Interviewer: The target is an anti-sigma factor antagonist from Eubacteriales, with this sequence: MLDINMKENGKELTVELKGELNVGTSPELEQALKGKLEEVDKLIFDLSGLEYISSAGLRVLLFSHQTVSKNGTMIIRNLTDEVKDIFEVTGFSDAMNIE

The starting binder is a nanobody, numbered sequentially along its chain: EVQLQASGGGLVQAGGSLRLSCAASGRTSSIYAMAWFRQAPGKEREFVTAIDWSSGTTSYTDSVKGRFTISRDNAKNTVYLEMNSLKPEDTAVYYCATVSEEYSDSSGDPVLKVYWGQGTQVTVSS

Computed backbone of the complex, before any changes:
């Protein structure tokens, strides 16, 4: 189960995720982001509610970063300890702006 | 599900070298990456280095670049850390960690999980 809450403020998009970001739920996030990433200066993922992530989930975040980086920046906030460790061990932290 | 056994720590003089190893056992077929972290007394655990299990791509924290080398042996499910030009500031308990992708008991979908070894003490005297 993944709950996606999106908040738009001008050219800033905040995406709050709760639950699991995996092969089953990643398409829901992709669909919610469709058409929105090309027009923002700043994309914020608030991951305080993200309990689990899979490699499929990492790919969606990476794609989002690559897309937004053409015209803006992406920031990841509020990682839980386990997801933070996953990002560090996989090398994902080196690719991302994490606050 | 995955057990990690780290070894190779010890006492060494500044400028010296040590080689750590960490062997994974249990359900090792889904190892995604392995890494070394360290924790000095009174400090938070910090990332040292990691290696992607399939590609062999490595990353290092800045303070160890050029001095530490991570390597892997996929057949033995083992990661190594070669530590050269050791400094007193490298004194810490070194932990190996792995990320594996496993089916969740709750959802049945794949999820990434972190497993930690018990750590091995490295002490660098001045």

Designer: All structures and outcomes here are computed predictions, not measurements.

Interviewer: With Val111Thr in the binder's CDR3, is binding tightened or loosened?

Designer: Seemingly neither, in the prediction. Valine rests against the target's Tyr52, and so does threonine. They share a branched shape, which may matter more here than the swap of a methyl for a hydroxyl. The starting design remains the incumbent.

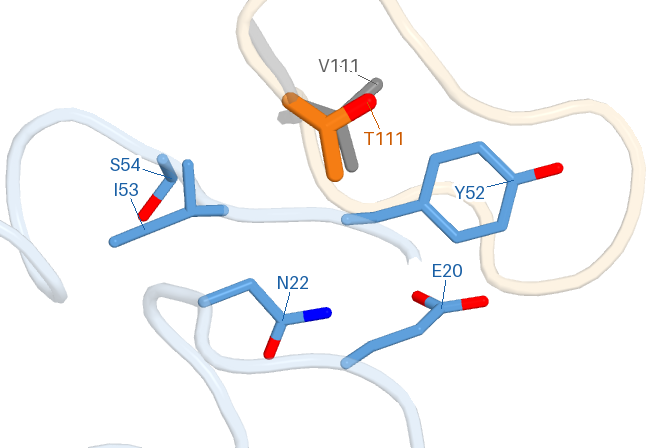
Val111Thr near the target's Tyr52, with the old side chain gray, the new one orange and target residues blue. Throughout, dashed lines are the polar contacts of just the one model drawn; a bond that most other predictions lack is treated as absent in the text.

Interviewer: If you tried Ala33Asn in CDR1, what would you anticipate?

Designer: Essentially no change in predicted binding. Asparagine keeps alanine's contact with the target's Val89 and adds a hydrogen bond to its backbone. The binder's Ala97 and Trp116 also gain contacts, while its Tyr32, Ala35 and Phe47 lose some. The gains and losses may cancel, and alanine stays.

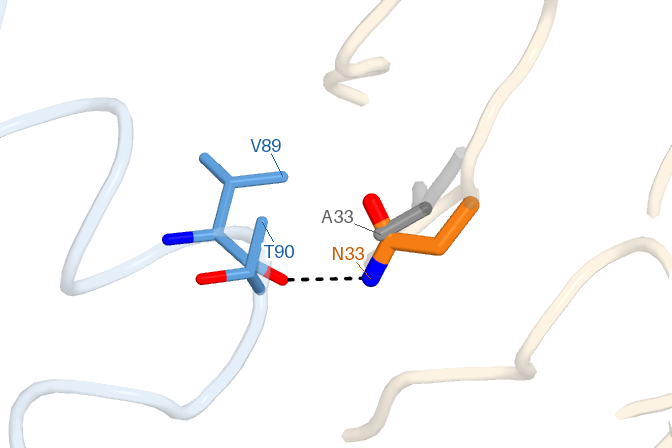
Ala33Asn beside the target's Val89 and Thr90.

Interviewer: Claim: the CDR3 variant Leu112Ile and the incumbent bind about equally. True or false?

Designer: False; the variant is predicted to bind far worse. Leucine makes a backbone-to-backbone hydrogen bond with the target's Ile53 and nestles against Ile53, Ser54, Leu58 and Ile86. Isoleucine keeps the bond but loses the packing on Ile53, and the binder's Tyr32 leaves the target's Ser55. Branching closer to the backbone probably spoils a close fit, so leucine stays.

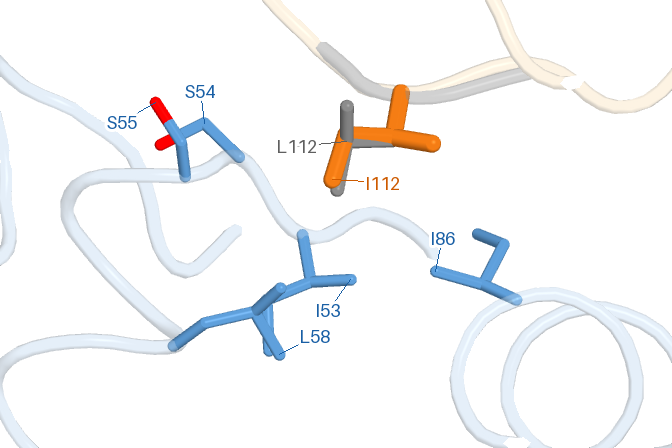
Leu112Ile among the target's Ile53, Ser54, Leu58 and Ile86.

Interviewer: Can you tell me whether Tyr32Ser, in CDR1, damages the interface?

Designer: No, predicted binding holds. Tyrosine lies against the target's Ser55 and Thr90, whereas serine makes no lasting contact. The binder's Ser107 picks up a hydrogen bond to the target's Asn22. The ring seems dispensable, but removing it brings no advantage, so the incumbent stands.

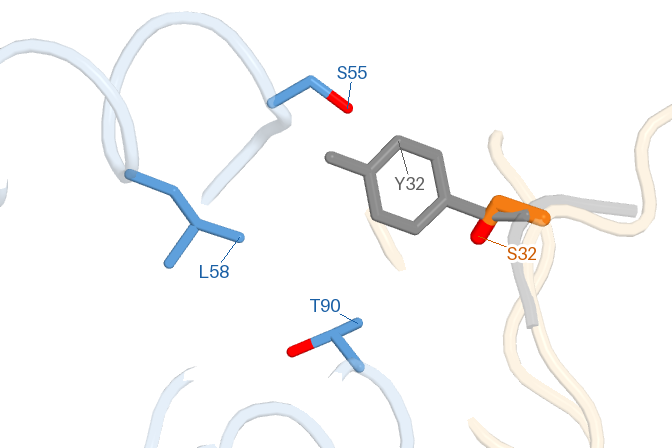
Tyr32Ser near the target's Ser55, Leu58 and Thr90.

Interviewer: Does Leu112Arg tighten or loosen binding?

Designer: It loosens it greatly, by the look of the prediction. The model cannot place this variant on the target with confidence, so there are no new contacts to describe. A long, charged side chain is presumably a poor match for the target's nonpolar Ile53, Leu58 and Ile86. Leucine is retained.

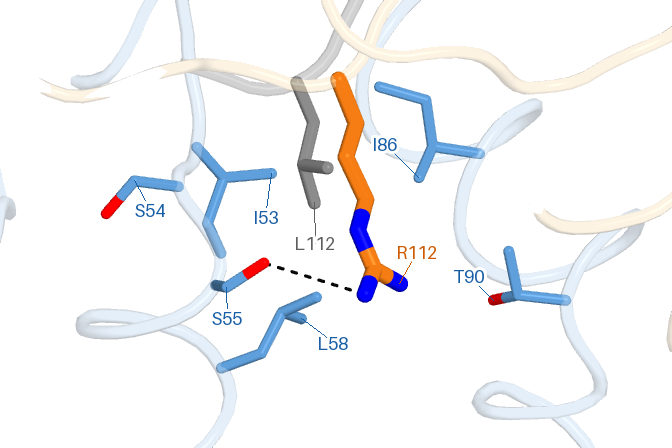
Leu112Arg with the target's Ile53, Leu58 and Ile86.

Interviewer: What would you expect from Glu101Arg in CDR3?

Designer: A steep decline in predicted binding. Glutamate sits against the target's helical Ser55, hydrogen bonding to both its side chain and its backbone. Arginine finds no stable contact, and the binder's Ser107 loses its bond to the target's Glu20. A carboxylate accepts hydrogen bonds while arginine donates them, which likely explains why it cannot stand in. Glutamate stays.

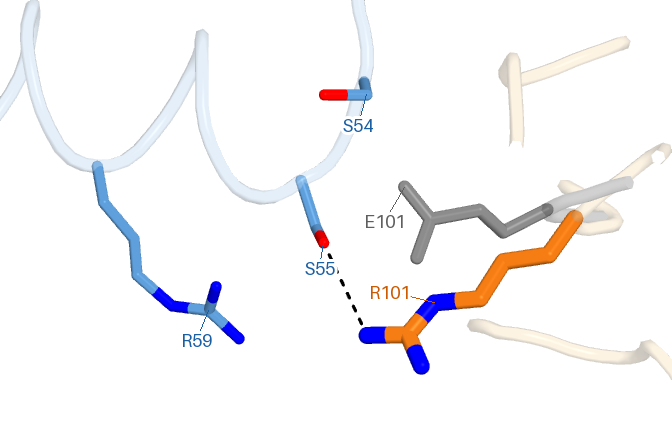
Glu101Arg near the target's Ser54, Ser55 and Arg59.

Interviewer: True or false: Ala35Val, in CDR1, binds about as well as the incumbent.

Designer: False; its computed binding is much worse. Both residues touch the target's Val89, and the binder's Val114 now does too. But the binder's Tyr32 comes away from the target's Ser55 and Thr90, and its Phe47 from Glu88. I infer that the extra bulk disturbs how the target helix sits against the nanobody. We keep alanine.

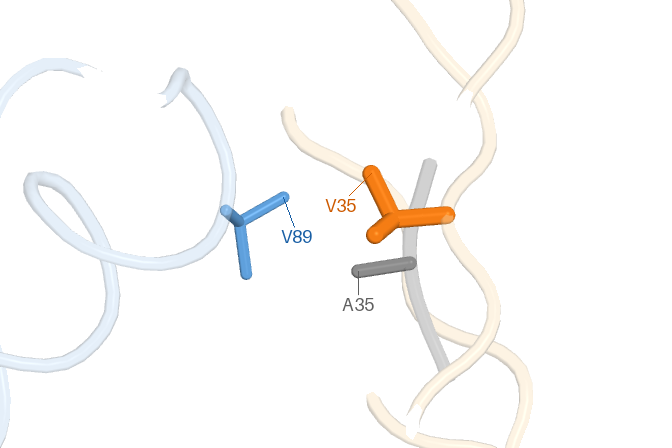
Ala35Val beside the target's Val89.

Interviewer: Does Thr98His, in CDR3, harm the interface?

Designer: No, binding is expected to hold. Threonine only grazes the target's Val89, and histidine has no persistent contact, so there is probably little to lose. The binder's Phe37 also drops its contact with the target's Glu88 at no evident cost. The incumbent is unchanged.

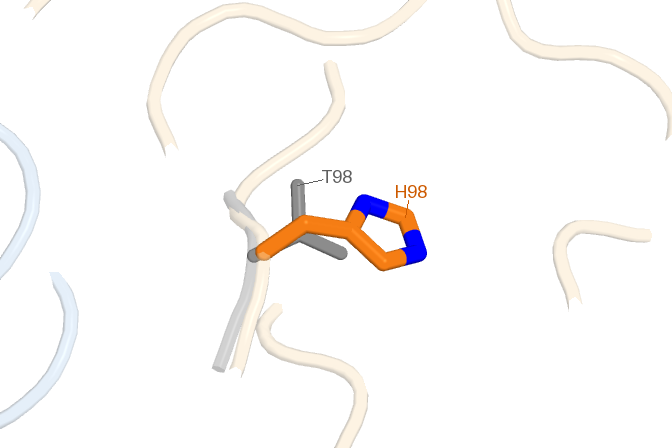
Thr98His, with no target residue near enough to be drawn.

Interviewer: With Leu112Thr, is binding tighter or looser?

Designer: Far looser, the prediction suggests. As with arginine, no reliable bound arrangement emerges. Threonine is shorter and more polar than leucine, and branches like isoleucine. Taken together, these substitutions suggest that the patch around the target's Ile53, Leu58 and Ile86 needs leucine's shape as well as its nonpolar character. Leucine remains.

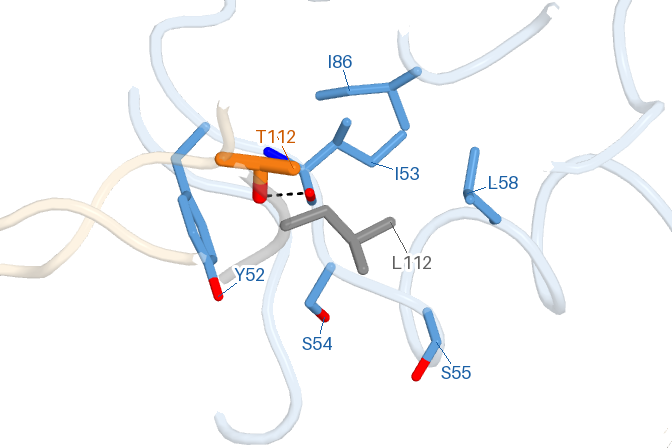
Leu112Thr among the target's Ile53, Ser54, Leu58 and Ile86.

Interviewer: What outcome would you anticipate for Ser107Arg in CDR3?

Designer: A large predicted decline. Serine hydrogen bonds to the target's Glu20. Arginine forms a salt bridge with that residue and leans on the target's Tyr52, but the binder now docks differently. The long side chain may not suit the original arrangement, and an attractive charge pair does not rescue the variant. Serine stays.

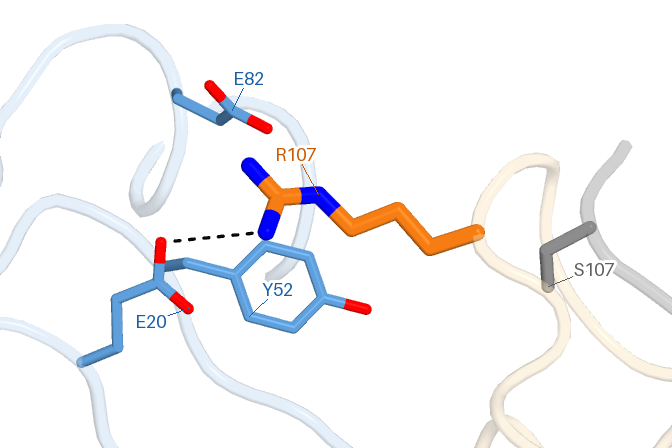
Ser107Arg near the target's Glu20, Tyr52 and Glu82, with the old binder overlaid on the new pose.

Interviewer: Claim: Asp109Phe, also in CDR3, leaves binding about the same. True or false?

Designer: False; the variant is predicted to bind better. Aspartate touches only Asn22 on the target, while phenylalanine spreads across Asn22, Val23 and Gly24. The ring probably covers more of this uncharged loop, and it avoids the cost of partly burying a charge. This variant becomes the incumbent.

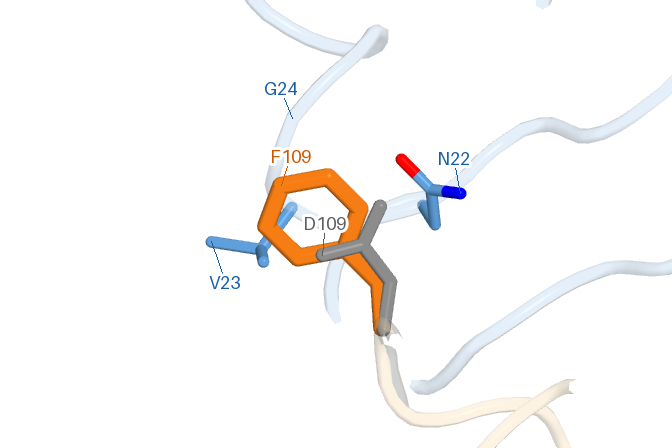
Asp109Phe beside the target's Asn22, Val23 and Gly24.

Interviewer: Would Tyr103Pro, in the same binder loop, damage the interface?

Designer: No, it likely benefits binding, according to the model. The contacts don't explain why: neither residue holds on to the target, and the binder's Ser106 even loses a hydrogen bond to the target's Glu20. Proline restricts the backbone and might steady CDR3, but that is conjecture. Pro103 joins Phe109 in the incumbent.

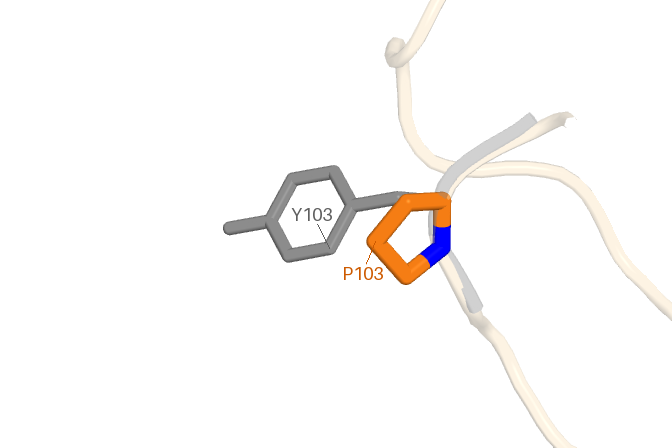
Tyr103Pro, with no target residue within drawing range.

Interviewer: Is binding tightened or loosened by Ser106Gly in CDR3?

Designer: Apparently neither, as modelled. In the incumbent, this serine just brushes the target's Glu20 and Tyr52, and glycine brushes only Glu20. The binder's Ser107 gains a hydrogen bond to the target's Asn22. The side chain at 106 seems to contribute little, and the substitution is not carried forward.

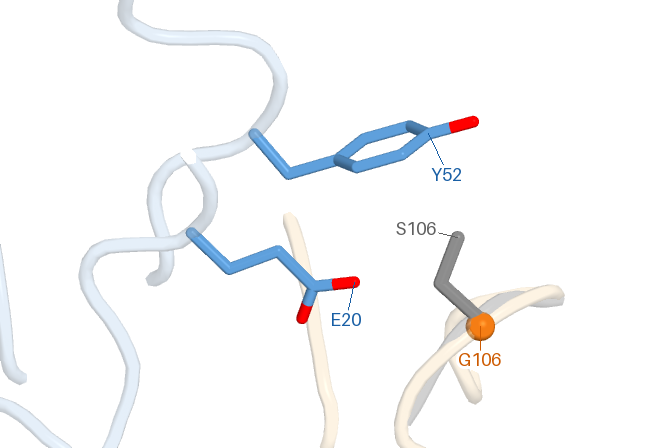
Ser106Gly near the target's Glu20 and Tyr52.

Interviewer: If you tried Val114Leu, toward the end of CDR3, what would you expect?

Designer: An improvement in predicted binding. Valine lies against the target's helical Asp85 and Ile86, and leucine keeps those contacts while extending to Glu82. The binder's Phe37 also meets the target's Asp85, and its Ser106 regains the bond to Glu20. The longer side chain plausibly fills space along the helix. The incumbent now carries Leu114 as well.

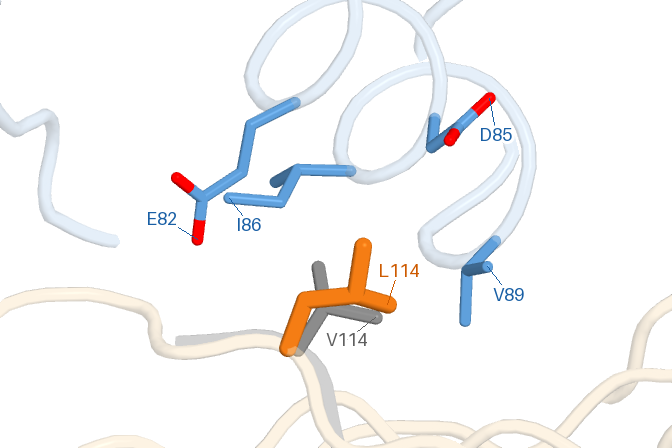
Val114Leu by the target's Glu82, Asp85 and Ile86.

Interviewer: True or false: the CDR3 variant Ser104Ile and this incumbent bind about equally.

Designer: True, about equally in the prediction. Serine hydrogen bonds to the target's Glu20, while isoleucine rests on the target's Tyr52 instead. The binder's Ser106 and Ser107 lose their bonds to Glu20 too. Either the new packing compensates, or those bonds are worth little because water competes for them. Serine is kept.

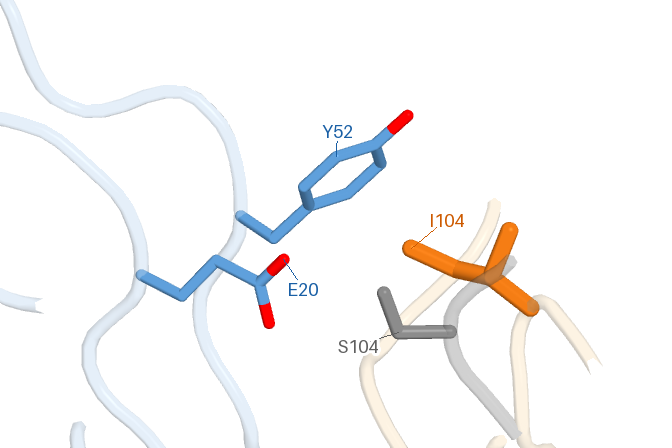
Ser104Ile near the target's Glu20 and Tyr52.

Interviewer: Can you say whether Ser107Thr hurts the interface?

Designer: It doesn't; computed binding holds. Threonine preserves serine's hydrogen bond to the target's Glu20 and also presses against that residue. In the binder's framework, Arg45 forms a salt bridge with the target's Asp85. A small hydroxyl side chain seems to fit where arginine does not, but the added contacts bring no clear gain, so the incumbent stands.

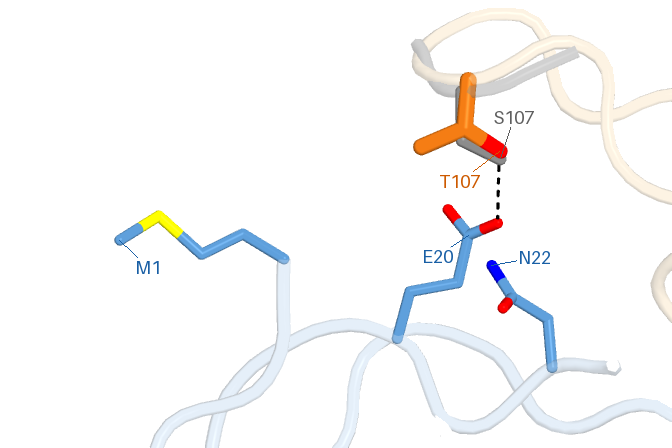
Ser107Thr near the target's Glu20 and Asn22.

Interviewer: With Ala50Val in CDR2, does binding tighten or loosen?

Designer: It loosens sharply, going by the prediction. Valine touches the target's Val89, as alanine does. The binder even gains a salt bridge from its Arg45 to the target's Asp85, and a hydrogen bond from its Ser59 to the target's Asp94. The contacts don't account for the drop, though crowding around Val89 is plausible, as with Ala35Val. Alanine stays.

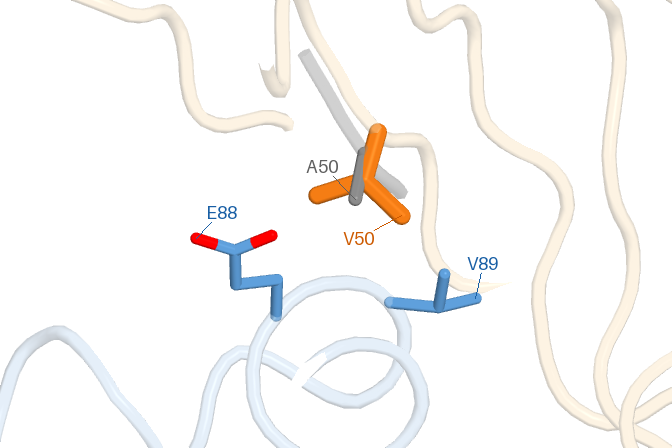
Ala50Val beside the target's Glu88 and Val89.

Interviewer: What would you anticipate from Ser104Asp?

Designer: Essentially no change in predicted binding. Serine's hydrogen bond to the target's Glu20 gives way to an aspartate lying against it, negative charge beside negative charge, and the binder's Ser106 loses its bond to Glu20 too. Since isoleucine is also tolerated, position 104 appears permissive, perhaps because the loop can adjust. The incumbent keeps serine.

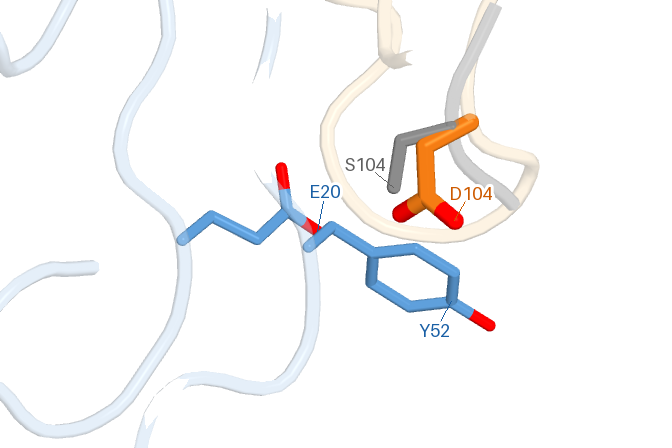
Ser104Asp near the target's Glu20 and Tyr52.

Interviewer: Which design is best overall?

Designer: The one with Asp109Phe, Tyr103Pro and Val114Leu. It is predicted to bind far better than the starting nanobody, with a confidently modelled interface. Its sequence is: EVQLQASGGGLVQAGGSLRLSCAASGRTSSIYAMAWFRQAPGKEREFVTAIDWSSGTTSYTDSVKGRFTISRDNAKNTVYLEMNSLKPEDTAVYYCATVSEEPSDSSGFPVLKLYWGQGTQVTVSS

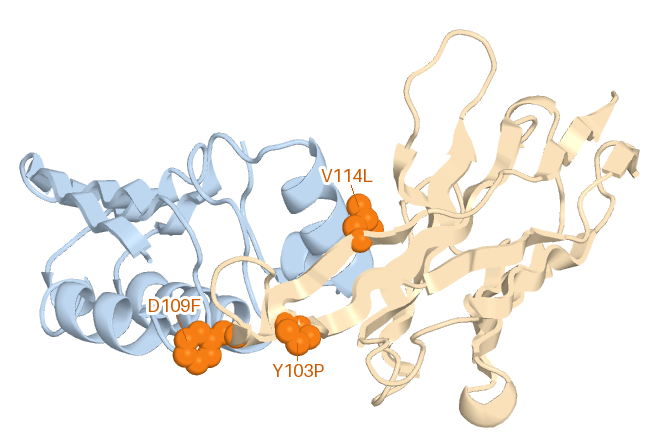
The whole final complex, with the target pale blue, the binder pale orange and side chains that differ from the start as orange spheres.

Interviewer: What does this target want from a binder?

Designer: The predictions favor leucine at binder position 112, fitted against the target's Ile53, Leu58 and Ile86, and a hydrogen bond acceptor, glutamate, at 101 facing the target's Ser55. Around the target's Val89, they favor small alanines at binder positions 35 and 50. The gains come from an aromatic ring at 109 over the target's Asn22 to Gly24 loop, the longer leucine at 114 along the helix bearing Glu82 and Ile86, and proline at 103, which may act indirectly.

Binder positions 32, 33, 98, 104, 106 and 111 tolerate the substitutions tried, and 107 accepts serine or threonine. The predictions argue against isoleucine, threonine or arginine at 112, valine at 35 or 50, and arginine at 101 or 107. Here, an extra hydrogen bond or salt bridge does not by itself signal better predicted binding; the fit of the side chains appears to count for more.